Scientist: The target is the putative HTH-type transcriptional regulator YgaV, with this sequence: MEQKSRQIAKLLRVLANEYRLLILCELIKEPKTVGALGEKINSISQPALSQHLSLLKAHGILDSSKSGQSVTYFLADSRVREIIALLKEHYCEQDE

The starting binder is this nanobody, with both chains numbered sequentially: QVQLVESGGGLVQTGDSLRLSCAASGRTSSIYQMGWFRQAPGKERELVAAIDLLGGRTYYADFAKGRFTISRDNAKNMLYLRMSSLKPEDTAVYYCAAVAYDPSRGPYGASMYWGQGTQVTVSS

Structure prediction before any mutation:
């Protein structure tokens, strides 16, 4: 029997990073390419951004969609979307 | 599963207006976000405008603000992009996109769907 509190703690540890939270705040607005994310989150390098994206994707929090040669990231977990929306509403109002 | 079909593209002159349409079919009640992207040859695909169906908020790329309007007809499952004051720089294939709940990816999963695109060409 899987313990739900352990799963929640694991999720929160993944979310507990300034840049991962910034990535999620941008993706709640609309899906974005890595280039578009880099323009918004320009305080870290592209390799560091890509590492954060890979981590979030590995945990199922976001995913990428390919159409033609274009790769676009989007929020792939509806619960995480709701958590980020709540946090943005109360704490993170940078993109008005 | 969601299918998206764009229409309304064509050849126009600088300063003209166009309205793009996107017909959504399939599991349309599961869609929670829709948008328009565009891609010019040799360039990365970029957002034009998006609409969040859960909250009704709209988002526009900087180049689109003041010239383009995204709207939706929920009853007809149609997404529109009204483009005015068109410039040669707006020449691109325009794609309709949707993000929808997808139970095949787990009970809380989502998938992103794309149309095949419609060409807009703006001549000087």
């Amino acid at each position: 029997m899987e313990q739900k509190s352990r799963q929640i703690a694991k999720l929160l540890r993944v979310l507990a990073n300034e840049y991962r939270l910034l990535i999620l705040c941008e993706l709640i607005k609309e899906p974005k390419t890595v280039g578009a994310l880099g323009e918004k989150i320009n305080s870290i390098s592209q390799p560091a951004l890509s590492q954060h994206l890979s981590l979030l994707k590995a945990h199922g929090i976001l995913d990428s969609s390919k159409s033609g040669q274009s790769v676009t990231y989007f929020l792939a977990d509806s619960r995480v979307r709701e958590i980020i929306a709540l946090l943005k509403e109360h704490y993170c109002e940078q993109d008005e | 599963q969601v299918q998206l079909v764009e229409s309304g593209g064509g050849l126009v002159q600088t300063g003209d207006s166009l309205r793009l349409s996107c017909a959504a079919s399939g599991r349309t009640s599961s869609i929670y976000q829709m948008g328009w992207f565009r891609q010019a040859p040799g360039k990365e695909r970029e957002l034009v405008a998006a609409i969040d169906l859960l909250g009704g908020r709209t988002y526009y790329a900087d180049f689109a603000k003041g010239r383009f309007t995204i709207s939706r007809d929920n009853a007809k499952n149609m997404l529109y992009l009204r483009m005015s004051s068109l410039k040669p720089e707006d020449t691109a294939v325009y794609y309709c996109a949707a993000v929808a709940y997808d139970p095949s990816r787990g009970p809380y999963g989502a998938s992103m769907y794309w149309g095949q695109g419609t060409q807009v060409t703006v001549s000087s």

Colleague: The structures and binding effects, however plausible, are computed rather than measured.

Scientist: The first step is Y59→F + R105→Y. Binder Y59, in CDR2, rests against target K29, and R105, in CDR3, forms a salt bridge with target D63. What would you expect this to do to binding?

Colleague: Probably weaken it, so the starting design remains our reference, the best so far. No reliable pose emerges. Tyrosine cannot replace arginine's charge, which may matter, but either substitution could be responsible.

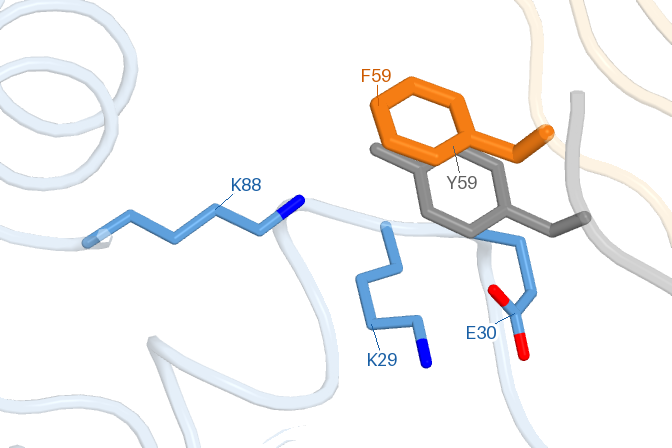
Y59→F near target K29, E30 and K88, with the old side chain gray, the new one orange and target residues blue. Only one of the repeated predictions is pictured each time, with dashes for its possible hydrogen bonds; some don't hold up in repeat predictions, and the text doesn't count them.

Scientist: Binder A50, in CDR2, touches target E30, while M112, in CDR3, nestles against target P31, S65, T72 and F74. Describe the change in predicted affinity from A50→V + M112→F.

Colleague: It falls sharply, and the reference stays. The binder cannot be placed with confidence. Both substitutions add bulk, so crowding is possible.

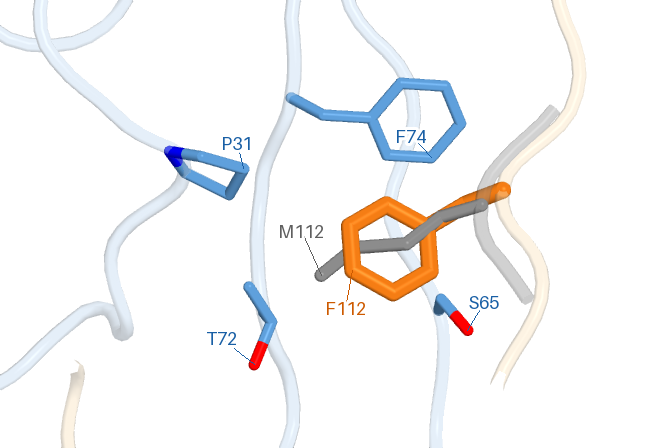
M112→F among target P31, S65, T72 and F74.

Scientist: How's binding affected by M112→F alone, against that same patch?

Colleague: Very negatively, the prediction says, again without a dependable pose, so methionine stays. This substitution is harmful by itself. A flexible methionine probably follows the surface in a way that a rigid ring cannot.

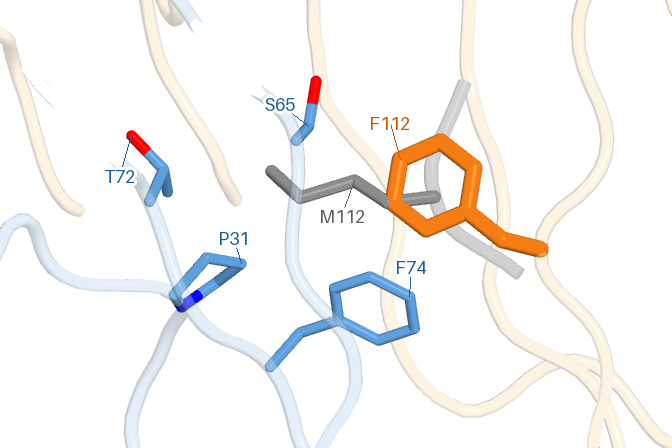
M112→F beside target P31, S65, T72 and F74.

Scientist: Binder A110, in CDR3, touches target A76, and their backbones share a hydrogen bond. What would you expect A110→V to do to binding, if anything?

Colleague: Probably strengthen it greatly, and this becomes the reference. Valine keeps those contacts and also reaches target F74 and S78, while binder W114 gains contact with target T72. The branched, nonpolar side chain likely fills space that alanine leaves empty beside the target's aromatic ring.

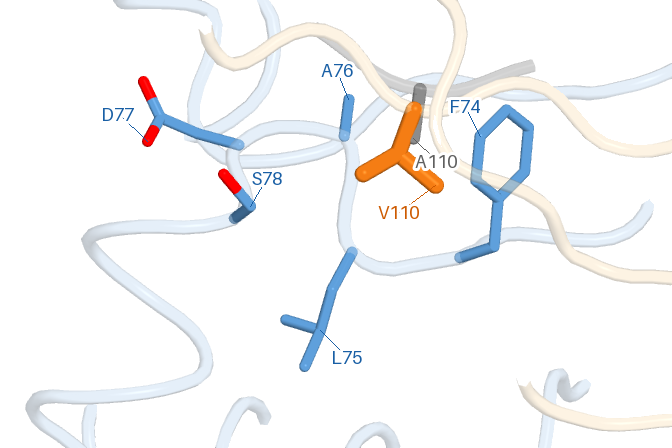
A110→V beside target F74, A76 and S78.

Scientist: Binder Q33, in CDR1, hydrogen-bonds to the backbone of target K29. Describe the change in predicted affinity from Q33→K.

Colleague: It falls steeply, so the reference stands. Lysine bonds to the backbones of target I28 and K29, so the contacts alone don't explain the loss. Perhaps stripping water from a charged group costs more than those bonds repay.

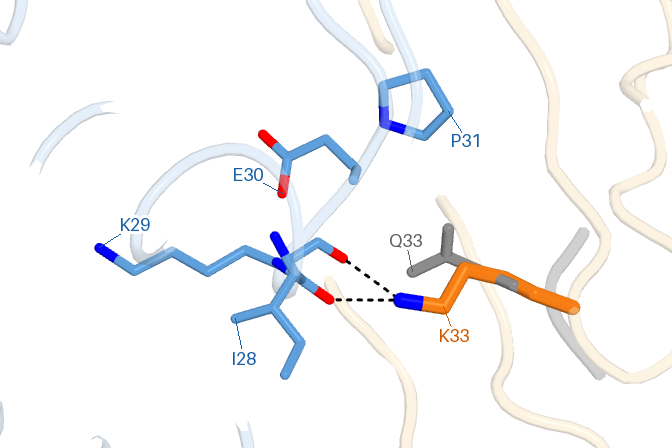
Q33→K near target I28, K29, E30 and P31.

Scientist: Binder Y101, in CDR3, lies against target S78. How's binding affected by Y101→G?

Colleague: Very negatively in the prediction, so tyrosine stays. There is no trustworthy pose to inspect. Glycine removes the side chain and frees the backbone, which may make the loop's shape harder to hold.

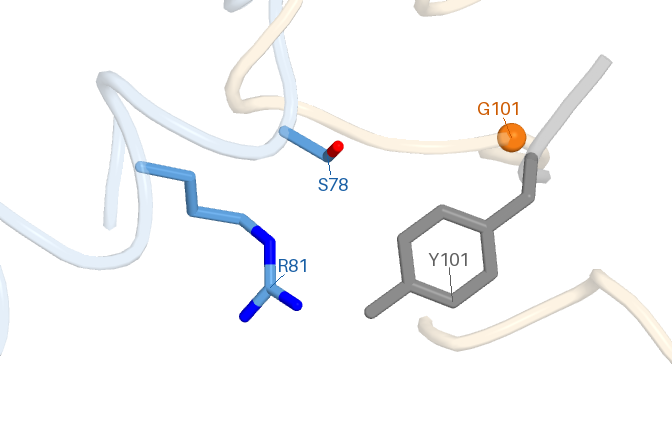
Y101→G laid onto the earlier design's pose, near target S78 and R81.

Scientist: Binder Y32, in CDR1, leans on target R81, and S111, in CDR3, grazes target F74. What would you expect Y32→N + S111→F to do to binding?

Colleague: Probably weaken it severely, and neither is kept. The pose is uncertain. A large ring between binder V110 and M112 might disturb their packing, but the substitutions' effects cannot be separated.

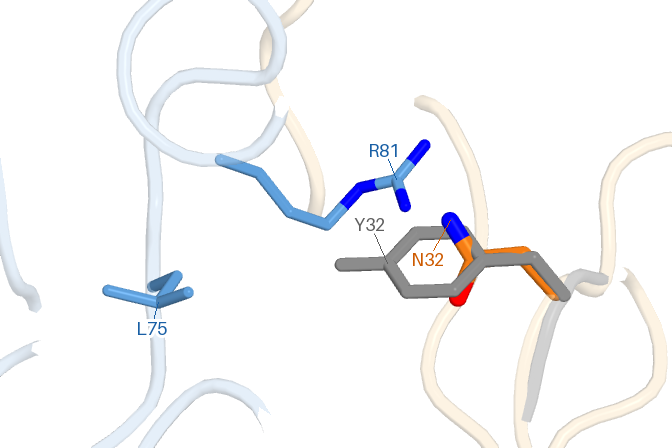
Y32→N laid onto the earlier design's pose, near target L75 and R81.

Scientist: Binder Y59 meets target K29, and binder M112 meets target P31, S65, T72 and F74. Describe the change in predicted affinity from Y59→W + M112→F.

Colleague: It falls a long way, leaving the reference unchanged. No convincing pose appears. Phenylalanine at 112 is damaging alone, so this says little about tryptophan at 59.

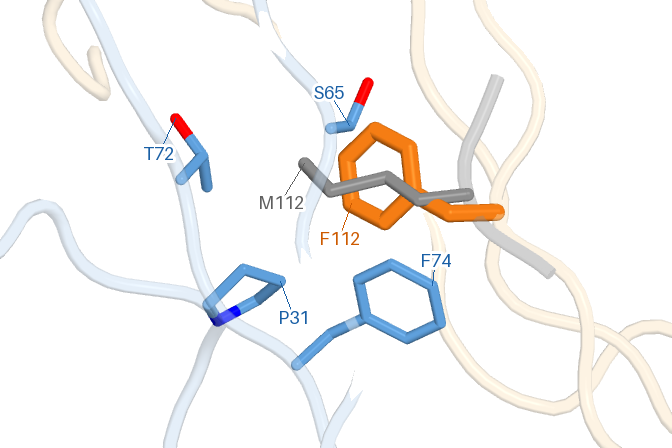
M112→F with target P31, S65, T72 and F74.

Scientist: Binder Y32 touches target R81, and binder Q33 bonds to the backbone of target K29. How's binding affected by Y32→A + Q33→W?

Colleague: Positively, as modelled, and both enter the reference. A32 makes no lasting contact, while W33 lies against target E30 and P31. Binder R105 now also packs against target D63, though binder F37 loses target P31 and binder Y59 loses target K29. Aromatic rings often pack well against proline, and alanine may make room for its larger neighbour, but the gain belongs to the pair.

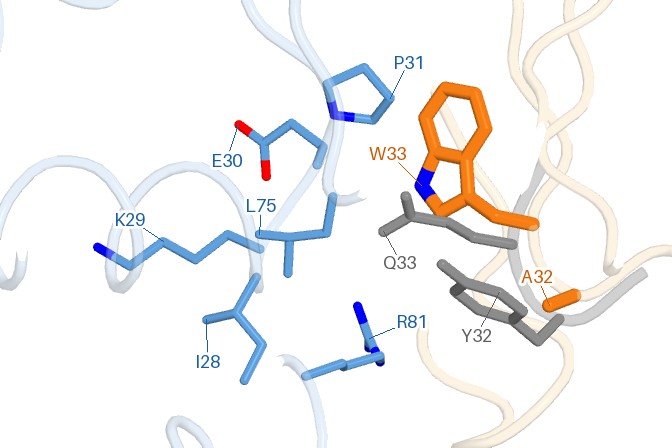
Y32→A + Q33→W near target K29, E30, P31 and R81.

Scientist: Binder Y101 still touches target S78. What would you expect Y101→T to do to binding?

Colleague: Probably nothing much, and the reference keeps tyrosine. Threonine has no persistent contact, so the ring seems dispensable here. That suggests glycine's problem is flexibility, although the surrounding design differs between the two steps.

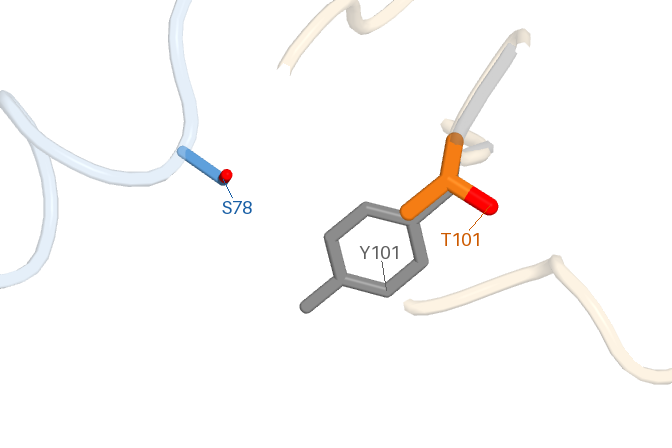
Y101→T beside target S78.

Scientist: Binder Y108, in CDR3, hydrogen-bonds through its backbone to the backbone and side chain of target S78, and rests on target R79. Binder S111 just brushes target F74. Describe the change in predicted affinity from Y108→R + S111→M.

Colleague: It falls sharply, so both are dropped. The new residues keep the same contacts, which leaves the loss unexplained. Repulsion between the new arginine and target R79 is possible, as is a cost of extra bulk at binder position 111.

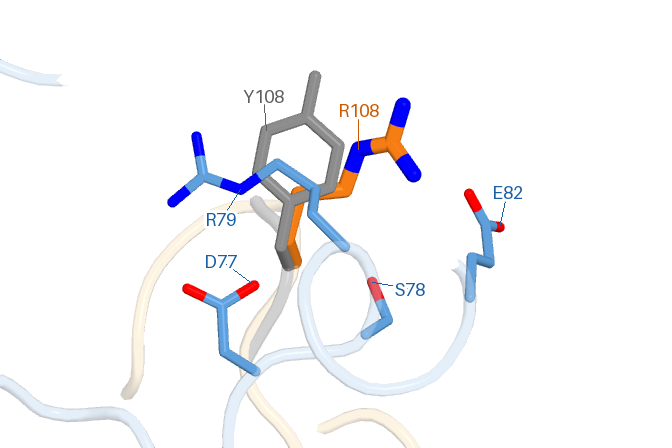
Y108→R near target D77, S78, R79 and E82.

Scientist: How's binding affected by Y108→H, at that same contact with target S78 and R79?

Colleague: It isn't, really, in the prediction, and the reference stays. Histidine preserves the hydrogen bonds and the packing. Those bonds come from the binder's backbone, and a smaller ring apparently suffices against target R79.

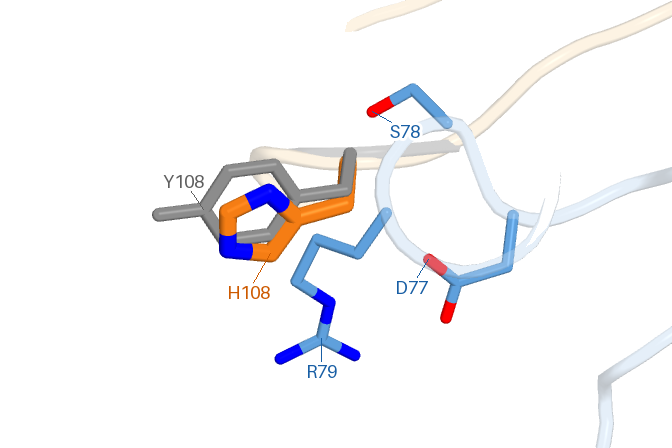
Y108→H beside target D77, S78 and R79.

Scientist: Binder Y59 now has no stable contact, and G109, in CDR3, only skims target A76. What would you expect Y59→M + G109→R to do to binding?

Colleague: Probably strengthen it, and the pair joins the reference. R109 forms a salt bridge with target D77, and it packs against target G60 and A76 while hydrogen-bonding to their backbones. M59 merely grazes target K29 and E30. Binder R105 loses its packing against target D63 but keeps the salt bridge, and binder V110 loses target S78. Arginine's reach and charge look like the main benefit, though it is not tested alone.

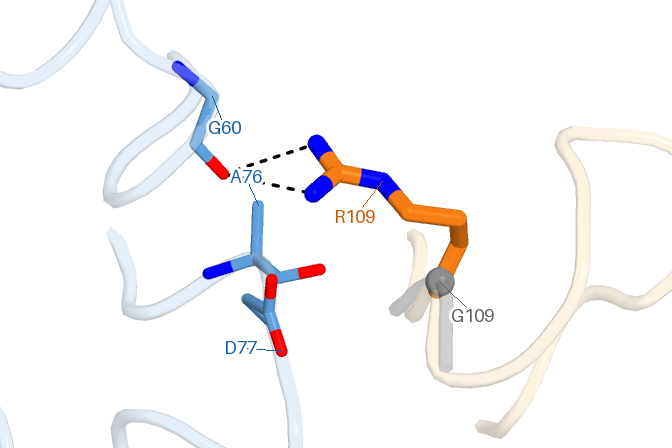
G109→R among target G60, A76 and D77.

Scientist: Binder V110 touches target F74 and A76, with a backbone bond to the latter. Binder M112 covers target P31, S65, T72 and F74. Describe the change in predicted affinity from V110→S + M112→F.

Colleague: It falls heavily, and the reference holds. Serine retains its contacts with target A76 but loses F74. Phenylalanine meets the same residues as methionine, while binder W114 loses target T72. Reduced nonpolar packing may contribute, although M112→F could account for the fall by itself.

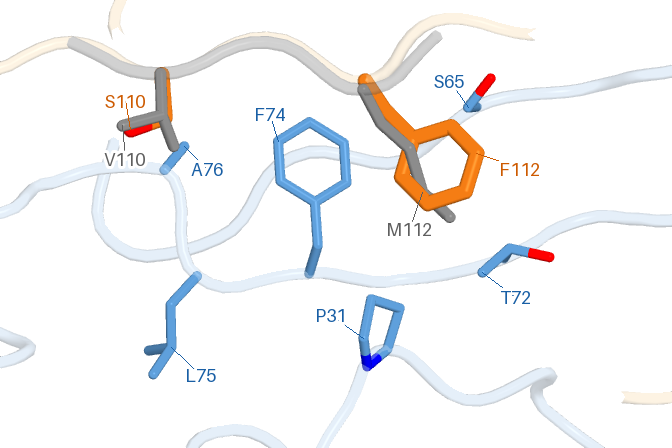
V110→S + M112→F near target P31, S65, T72, F74 and A76.

Scientist: In this reference, with methionine on that same patch, how's binding affected by M112→F alone?

Colleague: Very negatively, as computed, so it is rejected. The ring touches target P31, S65 and F74 but misses T72, and binder V110 trades target F74 for S78. The ring probably disturbs the fit of its neighbours as well as its own.

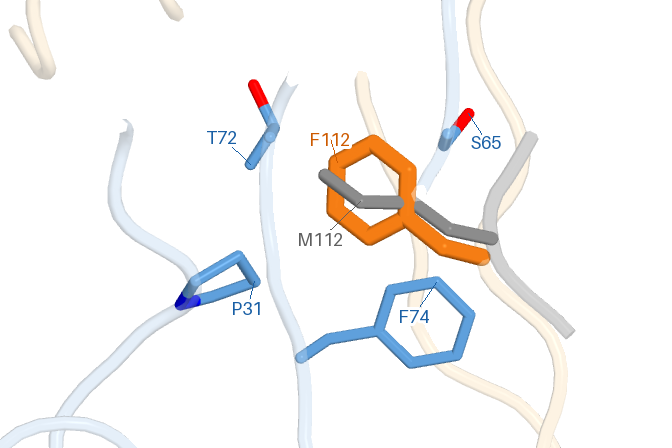
M112→F near target P31, S65, T72 and F74.

Scientist: Binder Y108 holds target S78 and R79, and binder M112 sits on its usual patch. What would you expect Y108→G + M112→F to do to binding?

Colleague: Probably weaken it greatly, so neither carries forward. Glycine keeps the bonds to target S78 but loses the packing against R79, which now hydrogen-bonds to the backbone of binder P107. Phenylalanine again misses target T72. Since that substitution hurts alone, glycine's share is unclear.

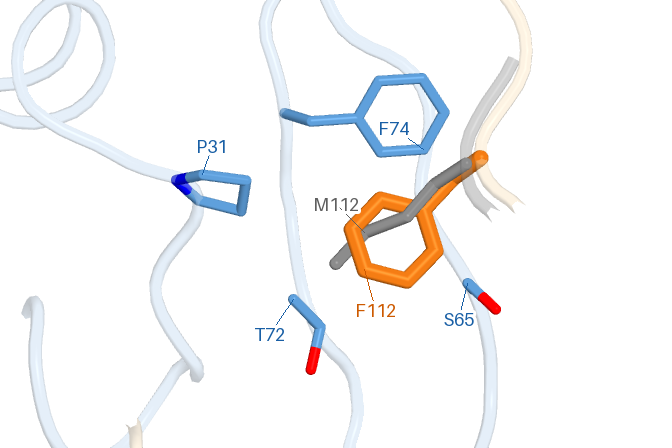
M112→F alongside target P31, S65, T72 and F74.

Scientist: Binder Y108 still meets target S78 and R79. Describe the change in predicted affinity from Y108→H, now that binder R109 is next door.

Colleague: Predicted affinity holds steady, and tyrosine stays. Histidine again keeps the same contacts, suggesting that either ring serves here.

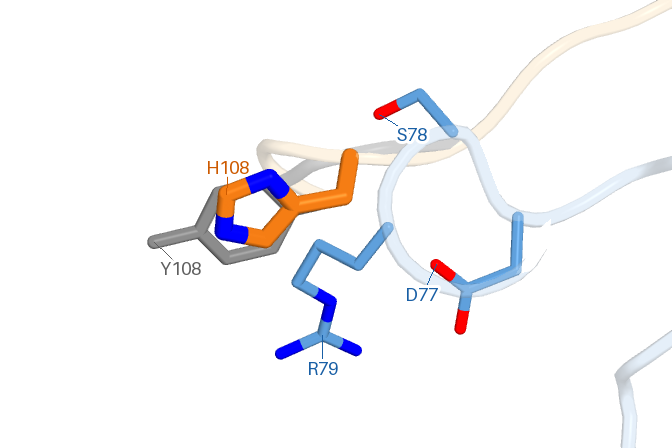
Y108→H near target D77, S78 and R79.

Scientist: Binder L54, in CDR2, makes only glancing contact with target R81. How's binding affected by L54→D?

Colleague: Hardly at all in the prediction, so the reference is unchanged. Aspartate finds no consistent partner. An opposite charge nearby is probably of little use unless the geometry lets the pair meet.

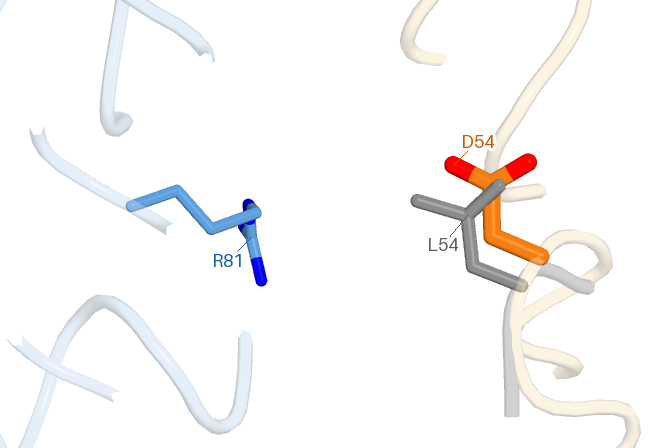
L54→D near target R81.

Scientist: Which design is best overall?

Colleague: The one carrying Y32→A + Q33→W + Y59→M + G109→R + A110→V. It is predicted to bind far better than the start, with a confidently modelled interface.

Its sequence is: QVQLVESGGGLVQTGDSLRLSCAASGRTSSIAWMGWFRQAPGKERELVAAIDLLGGRTMYADFAKGRFTISRDNAKNMLYLRMSSLKPEDTAVYYCAAVAYDPSRGPYRVSMYWGQGTQVTVSS

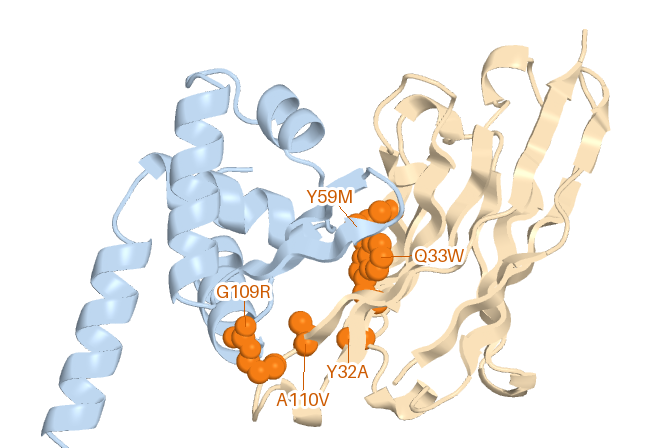
The whole final complex, with the target pale blue, the binder pale orange and side chains that differ from the start as orange spheres.

Scientist: What does this target want from a binder?

Colleague: The predictions favor a CDR3 that follows the target from F74 to R79, held by backbone hydrogen bonds from binder positions 108 and 110. The clearest side-chain preferences are valine at 110, reaching target F74, and flexible methionine at 112, against target P31, S65, T72 and F74. Binder position 108 accepts tyrosine or histidine. Arginine at 109, facing target D77, and tryptophan at 33, over target E30 and P31, also appear favored, though each arrives with another substitution.

Around these, binder R105 and D52 pair with the opposite charges of target D63 and R81. The binder's framework contributes too: E44 bonds to target T33 and G35, R45 to target S67, and W114 to target S65, while L47 rests on target E30. None of these binder residues is varied alone, so their value is inferred from the modelled contacts.

The predictions disfavor phenylalanine at binder position 112, lysine at 33 and glycine at 101. More tentatively, since the evidence comes from paired substitutions, they argue against bulk at 111, arginine at 108 and losing the positive charge at 105.